Mutating an antibody Fv against a HicA family toxin

The target is a bacterial HicA family toxin from a type II toxin-antitoxin system.

Target sequence (residues carry no prefix): MTKLPRLKGQELIAALRKAGFEVLRVKGSHHFLQHPDGRRTVVPVHRGETIGPGLMGKILSDCEITPEELLKLL

Starting Fv (H: heavy, L: light, each numbered sequentially): VH: QVQLQQSGAELVRPGTSVKVSCKASGYTFTSSFIEWIKQRPGQGLEWIGVIARFHGITNYNEKFRVKATLTADKSSSTAYMQLSSLTSDDSAVYFCARGTRGYWGQGTLVTVSA VL: DIVMTQAAPSVPVTPGESVSISCRSSKSFLPSKKNYFIFWFLQRPGQSPQVLIYRASKRHSGVPDRFSGSGSGTAFTLRISRVEAEDVGVYYCMQARFFDDTFGSGTRLEIK

A model of the two together, with the target as the first chain:
């Protein structure tokens, strides 16, 4: 059973960069990431806050990354 | 298989508004990002903007910032584009596409006729 | 704003021969990690556009290997070898580097 990790926005962004995503634009707390194949997501970064499970699931779906794959990027 | 299904053709009068829908379906990973593209008859493609459906966050081509309003229904996987103050220059086919641009809707013809 | 220029509005070709389609940007895309956000699309008559190339040079799934992309900086090229009748249509380049996507004007491939 693979559980979604409790990550802050900056930690998630670091993992996604290892997967080939780049931060291309920042609007307020929202960091827009894109992979060269066109996959896009947005990650909110709020000091001291972790990303909730619902939003984490959506970000992983945008990136086409399973929880198991995310764990390998941490 | 992922599909983008757009609403049907619209015949509308100048000065009015129209709202085009784009519904995503599929069983695998779905993208929050929906792009909108304009193509006038016999002409090229113009990017209108993008919406991140989950957050409602948008980014627009400045040319369309006043003309177009992008919205989304988080619960139904549907994105919408509203075009306001219609003129004959707005007559075009409008496509939606996913962030990867590997999947495009079939296009919605909007005809603005006096 | 970024302008993507396709100088040739049309290119005639004899079936079986090769053709190159050029795209230039008004702004240099110096990749921080060799990641170009440059795409090529084909729109066949009466159809929605379909992606052919991403990352300036990578073929999208299912695209025949006779399609190839190259380029860097401001200049990008789509090459089509052994042109077939099904390749007729309009080819567009697009940049997506800054979340302000911009299409080129299009180049129509015509069979002579």
């Amino acid at each position: 059973m693979t559980k979604l990790p409790r990550l802050k926005g900056q930690e998630l962004i670091a993992a996604l960069r290892k997967a080939g995503f780049e931060v291309l634009r920042v609007k307020g707390s929202h960091h827009f990431l894109q992979h060269p194949d066109g996959r896009r997501t947005v990650v909110p970064v709020h000091r001291g806050e972790t990303i909730g499970p619902g939003l984490m699931g959506k970000i992983l779906s945008d990136c086409e990354i399973t929880p198991e794959e995310l764990l390998k990027l941490l | 298989q992922v599909q983008l299904q757009q609403s049907g053709a619209e015949l509308v009068r100048p000065g009015t508004s129209v709202k085009v829908s784009c519904k995503a379906s599929g069983y695998t990973f779905t993208s929050s990002f929906i792009e909108w593209i304009k193509q006038r008859p016999g002409q090229g493609l113009e990017w209108i903007g993008v919406i991140a459906r989950f957050h409602g966050i948008t980014n627009y081509n400045e040319k369309f910032r006043v003309k177009a309003t992008l919205t989304a229904d988080k619960s139904s996987s549907t994105a919408y584009m509203q075009l306001s103050s219609l003129t004959s220059d707005d007559s075009a086919v409008y496509f939606c596409a996913r962030g990867t641009r590997g999947y495009w809707g079939q296009g919605t013809l909007v005809t603005v006729s006096a | 704003d970024i302008v993507m220029t396709q100088a040739a509005p049309s290119v005639p070709v004899t079936p079986g021969e090769s053709v190159s389609i050029s795209c230039r940007s008004s702004k240099s895309f110096l990749p921080s990690k060799k990641n170009y956000f440059i795409f090529w699309f084909l729109q066949r008559p009466g159809q929605s556009p379909q992606v052919l190339i991403y990352r300036a040079s990578k073929r999208h799934s299912g695209v025949p290997d006779r399609f190839s992309g190259s380029g860097s900086g401001t200049a990008f090229t789509l090459r089509i070898s052994r042109v077939e009748a099904e390749d007729v249509g309009v080819y567009y380049c697009m940049q997506a580097r800054f979340f302000d996507d911009t299409f080129g004007s299009g180049t129509r491939l015509e069979i002579k």

All structures and effects here are computed predictions, and none has been tested at the bench.

Round 1. The H:Thr30Pro + L:Tyr36Arg + L:Phe39Tyr variant, modelled with the target, seemingly binds about as well as the starting design, which remains the reference. L:Arg36 gains a salt bridge to Glu22, and L:Tyr39 trades packing for hydrogen bonds to Gln34 and the Pro36 backbone. The loss of hydrogen bonds from H:Thr30 to Ser61 and L:Asn35 to Glu22 may cancel those gains.

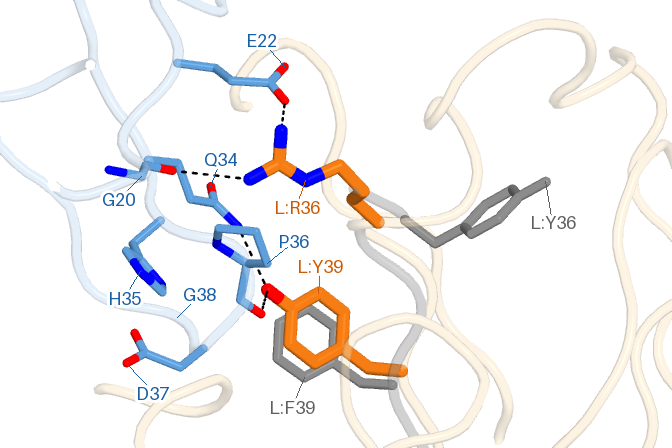
L:Phe39Tyr and L:Tyr36Arg near Glu22, Gln34 and Pro36, with old side chains gray, new ones orange and target residues blue. Dashes in these pictures mark polar contacts in a single prediction; the text counts only contacts that most of the models share.

Round 2. Under H:Ser31Asn + H:Phe33Tyr + H:Ala52Asp, predicted binding is better, and this becomes the reference. Where H:Ala52 only brushes Val42, the aspartate forms a salt bridge from CDR-H2 to Lys58 on a target helix, despite the nearby negative Asp62. That pairing is a plausible source of the gain, though it isn't isolated. H:Asn31 stays peripheral, and H:Tyr33 keeps the packing against Arg40 but loses Phe32, Thr41 and Val42.

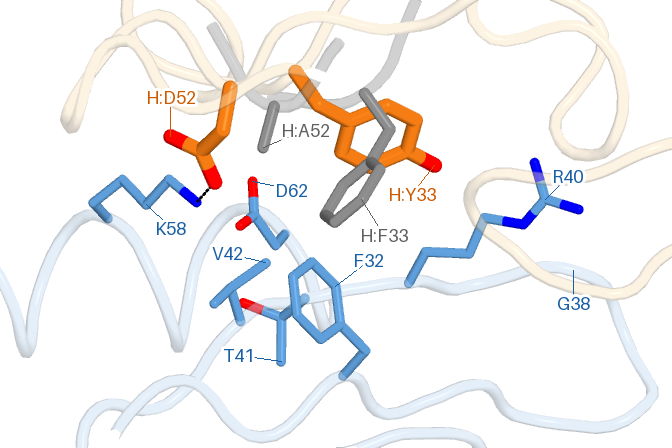
H:Phe33Tyr and H:Ala52Asp with Arg40, Val42, Lys58 and Asp62.

Round 3. H:Arg101Leu + L:Ser32Lys + L:Asn35Val is predicted to reduce affinity sharply and is dropped. In the reference, H:Arg101 of CDR-H3 forms salt bridges with Asp37 and Glu64, while L:Ser32 and L:Asn35 hydrogen-bond to Glu22. Leucine and valine side chains cannot supply such polar contacts, which may be the problem, but the variant cannot be placed reliably on the target.

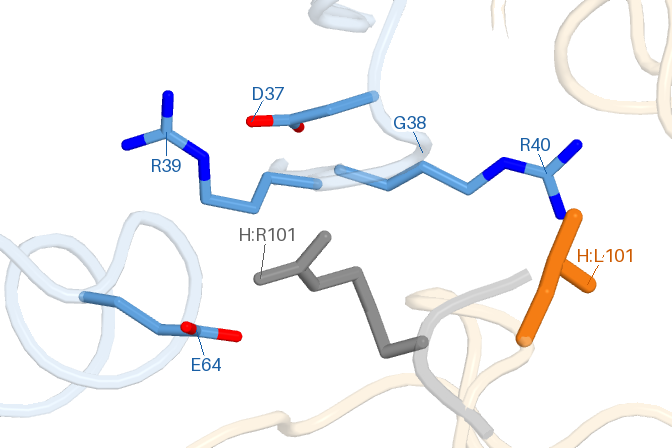
H:Arg101Leu laid onto the earlier design's pose, near Asp37, Arg39 and Glu64.

Round 4. The modelled H:Phe54Leu + L:Ser32Met + L:Phe39Met variant looks like a much weaker binder, so the reference stays. It removes the rings lying against Gly54, Leu55 and Lys58 on the helix and against the Asp37 loop, plus a hydroxyl bonded to Glu22. With no trustworthy pose for the variant, there is no telling which loss matters most.

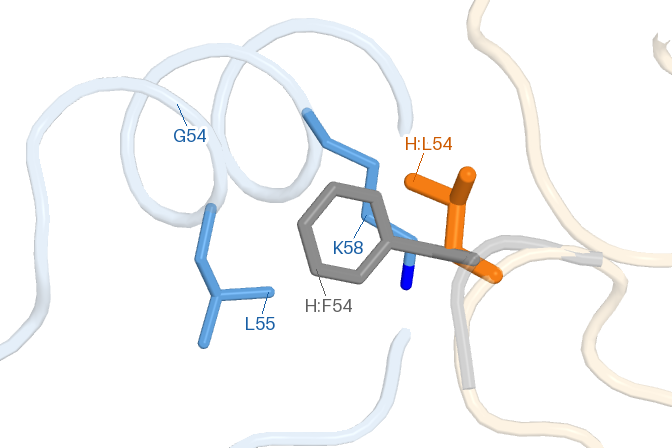
H:Phe54Leu beside Gly54, Leu55 and Lys58.

Round 5. Under H:Arg98Gly + H:Arg101Lys + L:Ala96Ile, computed binding is far worse, and the set is discarded. H:Lys101 keeps the charge but loses the arginine's salt bridges and sits near the positive Arg40, suggesting that charge alone isn't enough. H:Arg98 has little target contact to lose, although glycine could loosen CDR-H3. L:Ile96 keeps its backbone hydrogen bond to Gln34 and adds packing there.

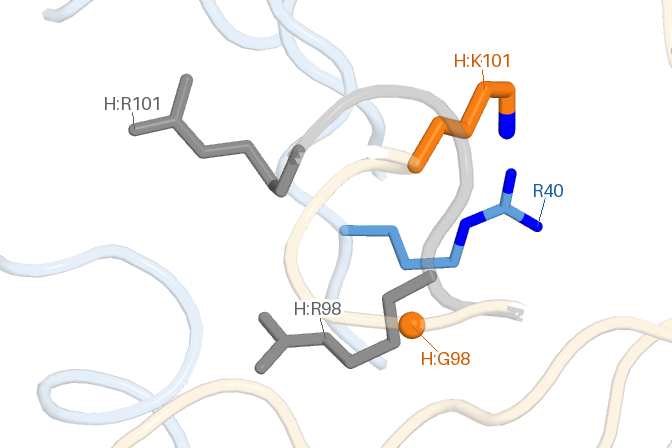
H:Arg101Lys and H:Arg98Gly near Arg40, with the old binder laid onto the new pose.

Round 6. H:Tyr33Gly + H:Phe54Tyr + L:Phe98His is predicted to be roughly affinity-neutral and isn't kept. H:Gly33 gives up Arg40, and L:His98 loses the phenylalanine's broad contact with the target's strands, including Phe32, Gln34 and Val42. H:Tyr54 still rests on the helix. New CDR-H2 contacts with Val42, Lys27 and Arg25 may compensate for the losses.

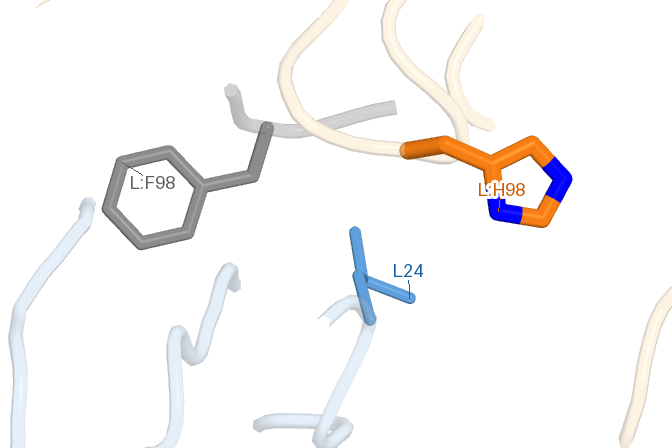
L:Phe98His near Leu24, with the old binder laid onto the new pose.

Round 7. The H:Phe54Tyr + L:Ser32Lys + L:Phe37Ala variant is modelled as a much weaker binder and is set aside. L:Ala37 is too short to cover Glu22, Leu24, Gln34 and Pro36 as the ring does, and both L:Lys32 and L:Asn35 lose their bonds to Glu22. H:Tyr54 adds a hydrogen bond to the Leu55 backbone and is tolerated in round 6, so CDR-L1 is the likelier culprit.

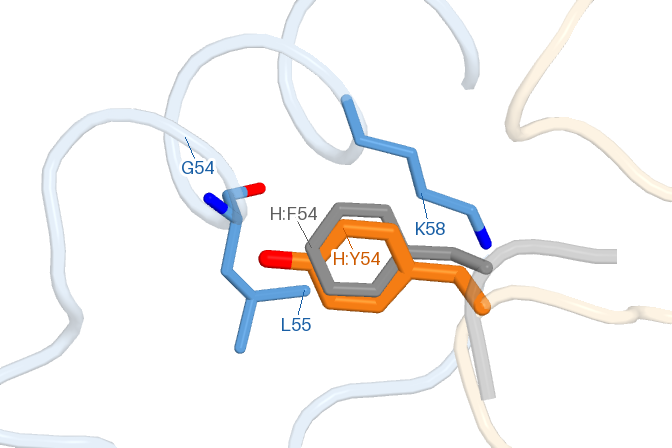
H:Phe54Tyr beside Gly54, Leu55 and Lys58.

Round 8. Under H:Ile57Leu + L:Ala96Thr + L:Phe98Ile, binding is expected to be worse, and the reference holds. H:Leu57 retains Phe32 but loses His30 and Val42. L:Thr96 swaps its backbone bond to Gln34 for a hydrogen bond to Arg40, while L:Ile98 shifts toward Leu24 and loses backbone bonds to Arg25 and Gln34. Together they probably fit the strands less well.

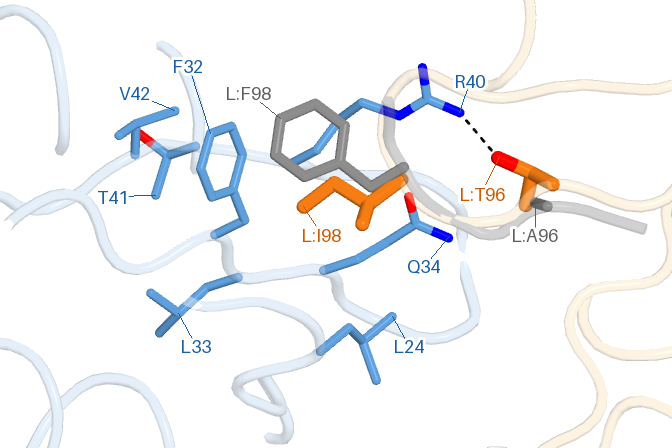
L:Phe98Ile and L:Ala96Thr with Leu24, Phe32, Gln34 and Arg40.

Round 9. H:Asp52Asn + L:Pro31Val + L:Tyr54Phe is computed to be strongly affinity-reducing and is rejected. Asparagine is about the size of aspartate but uncharged, and the Lys58 salt bridge disappears. L:Val31 keeps Leu24 and adds Glu22, and L:Phe54 still lies against Asp37. The lost bridge is the most visible explanation, though the proline's rigidity or the tyrosine's hydroxyl could also matter.

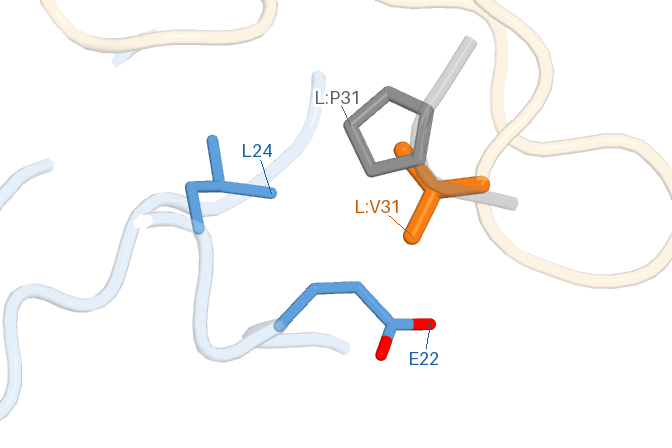
L:Pro31Val next to Glu22 and Leu24.

Round 10. In the modelled complex, L:Tyr54Phe + L:Phe99Leu + L:Asp100Gly seemingly binds far more weakly, so it goes no further. L:Phe99 lies against Arg25 and Phe32, whereas leucine only grazes Arg25. L:Gly100 loses little contact but may make CDR-L3 floppier. L:Phe54 again keeps Asp37, yet its presence in both this drop and the previous one leaves it under suspicion.

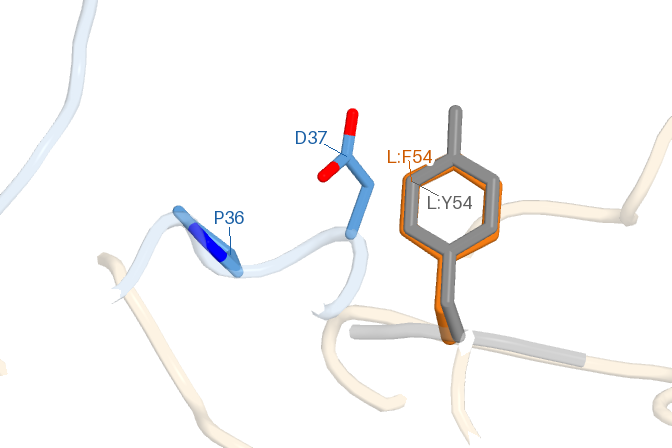
L:Tyr54Phe next to Pro36 and Asp37.

Round 11. Under L:Phe29Glu + L:Phe39Thr + L:Tyr54Leu, predicted binding is worse, and nothing is carried forward. L:Glu29 loses Leu24, and L:Thr39 no longer reaches Asp37 or Gly38, although L:Leu54 touches both. L:Arg55 gains a salt bridge to Glu22 as L:Ser32 lets go of it, apparently too little to repay the missing aromatic packing.

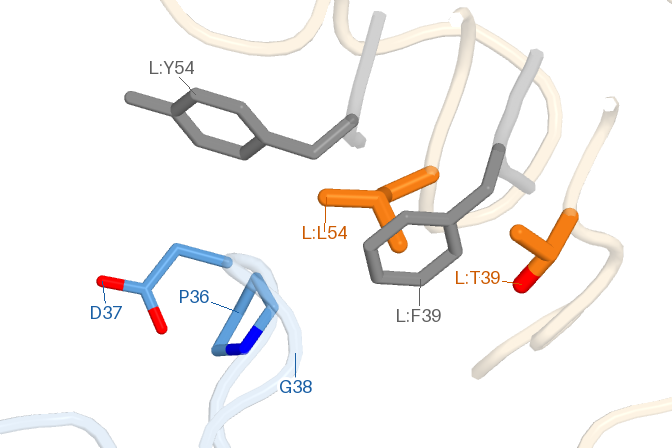
L:Tyr54Leu and L:Phe39Thr with Pro36, Asp37 and Gly38.

Round 12. H:Asn31Leu + H:Ile57Tyr + L:Phe98Leu is predicted to lower affinity, leaving the reference unchanged. H:Leu31 finds no lasting partner. H:Tyr57 gains a hydrogen bond to Arg25 but loses His30 and Val42, as leucine does in round 8, hinting that isoleucine's shape suits this spot. L:Leu98 also withdraws from Arg40, Thr41 and Val42, though round 6 suggests that this can be absorbed.

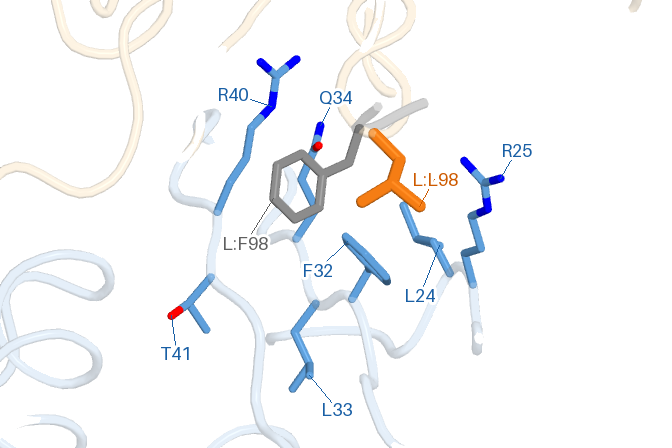
L:Phe98Leu with Leu24, Arg25, Phe32 and Gln34.

Round 13. The H:Tyr33Leu + H:Phe54Tyr + L:Ala96Ile variant, modelled on the target, is seemingly a stronger binder and becomes the reference. H:Leu33 keeps the Arg40 contact without a ring, H:Tyr54 stays on Leu55 and Lys58, and the larger L:Ile96 adds packing against Gln34. In CDR-H2, H:His55 and H:Thr58 gain hydrogen bonds to His30 and Lys27, respectively. Both H:Tyr54 and L:Ile96 appear in earlier losing sets, so the combination seems to matter.

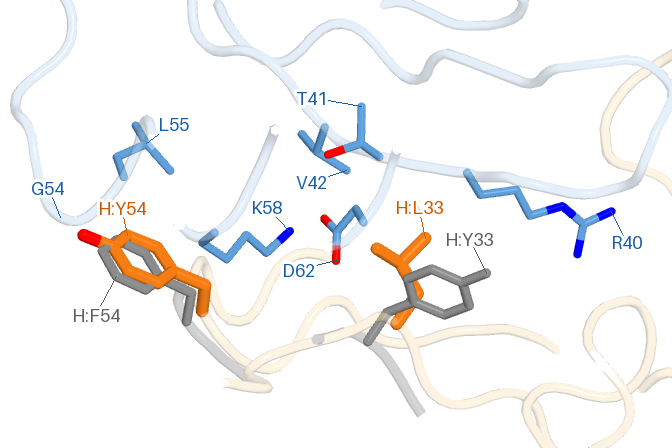
H:Phe54Tyr and H:Tyr33Leu with Arg40, Leu55 and Lys58.

Round 14. Under H:Ser32Arg + H:His55Leu + L:Asp100Pro, computed binding is better, and the reference takes all three. Where serine only skims Asp62, H:Arg32 makes a backbone hydrogen bond to it and lies against Lys58. H:Leu55 gives up His30 and Pro44 but keeps the target's Val42 and Leu55, a good match for a nonpolar side chain. L:Pro100 has no stable contact, so any contribution is presumably through loop shape. H:Leu33 and H:Val50 also gain contact with Phe32.

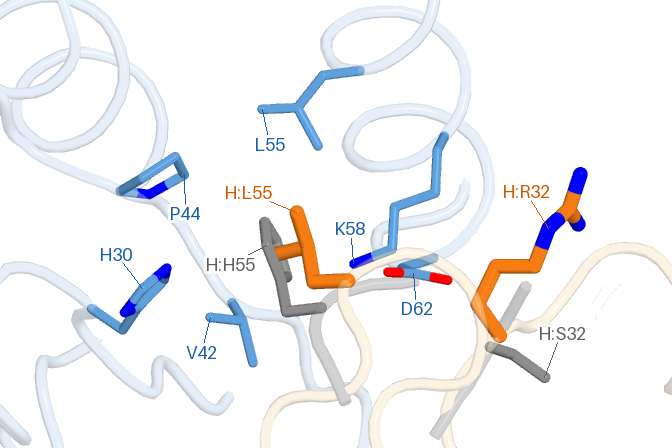
H:His55Leu and H:Ser32Arg with His30, Val42, Leu55, Lys58 and Asp62.

Round 15. H:Thr100Pro + L:Pro31Ala + L:Lys33Asn is expected to reduce affinity and isn't adopted. H:Pro100 sits more snugly against Gly38 than threonine does, and neither light-chain position engages the target before or after. These local contacts don't explain the drop. It may be indirect, since H:Thr30 and H:Arg32 lose their hold on the helix.

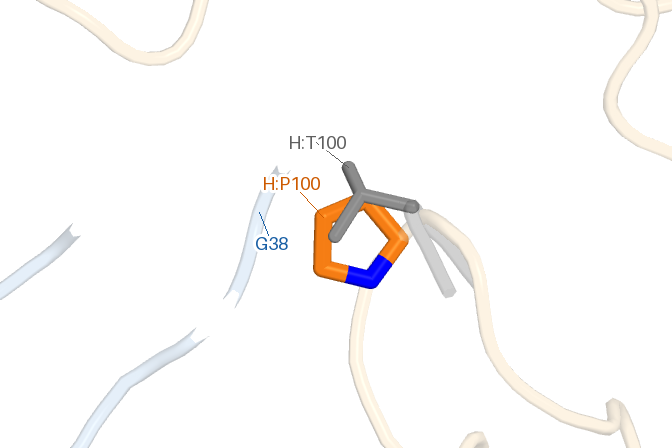
H:Thr100Pro beside Gly38.

The best design overall comes from round 14 and is predicted to bind far better than the start. It carries H:Ser31Asn + H:Ser32Arg + H:Phe33Leu + H:Ala52Asp + H:Phe54Tyr + H:His55Leu + L:Ala96Ile + L:Asp100Pro.

Final sequence: VH: QVQLQQSGAELVRPGTSVKVSCKASGYTFTNRLIEWIKQRPGQGLEWIGVIDRYLGITNYNEKFRVKATLTADKSSSTAYMQLSSLTSDDSAVYFCARGTRGYWGQGTLVTVSA VL: DIVMTQAAPSVPVTPGESVSISCRSSKSFLPSKKNYFIFWFLQRPGQSPQVLIYRASKRHSGVPDRFSGSGSGTAFTLRISRVEAEDVGVYYCMQIRFFPDTFGSGTRLEIK

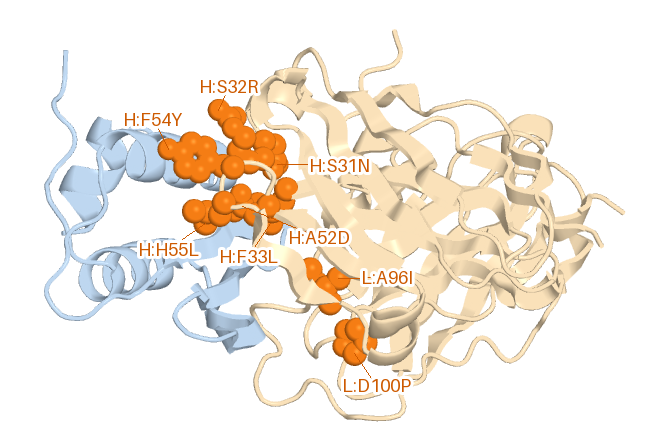
The whole final complex, with the target pale blue, the binder pale orange and side chains that differ from the start as orange spheres.

Since every mutation comes in a set, preferences at single positions are inferences. The predictions favor well-placed charges: H:Asp52 for Lys58, H:Arg101 for Asp37 and Glu64, and the unvaried pairings of H:Glu35 and L:Asp101 with Arg40 and L:Arg97 with Glu22. At the helix they favor an aromatic ring at H:54, together with H:Arg32 and H:Leu55. The strands suit nonpolar side chains such as H:Leu33, H:Ile57, L:Ile96 and L:Phe99, while the Pro36 and Asp37 loop suits the rings of L:Phe37, L:Phe39 and L:Tyr54.

The predictions disfavor sets that neutralize H:Asp52, replace H:Arg101 even with lysine, put a long side chain in place of L:Ser32, or trim those light-chain aromatics. A new hydrogen bond or salt bridge is no guarantee of a predicted gain when existing contacts are lost along the way.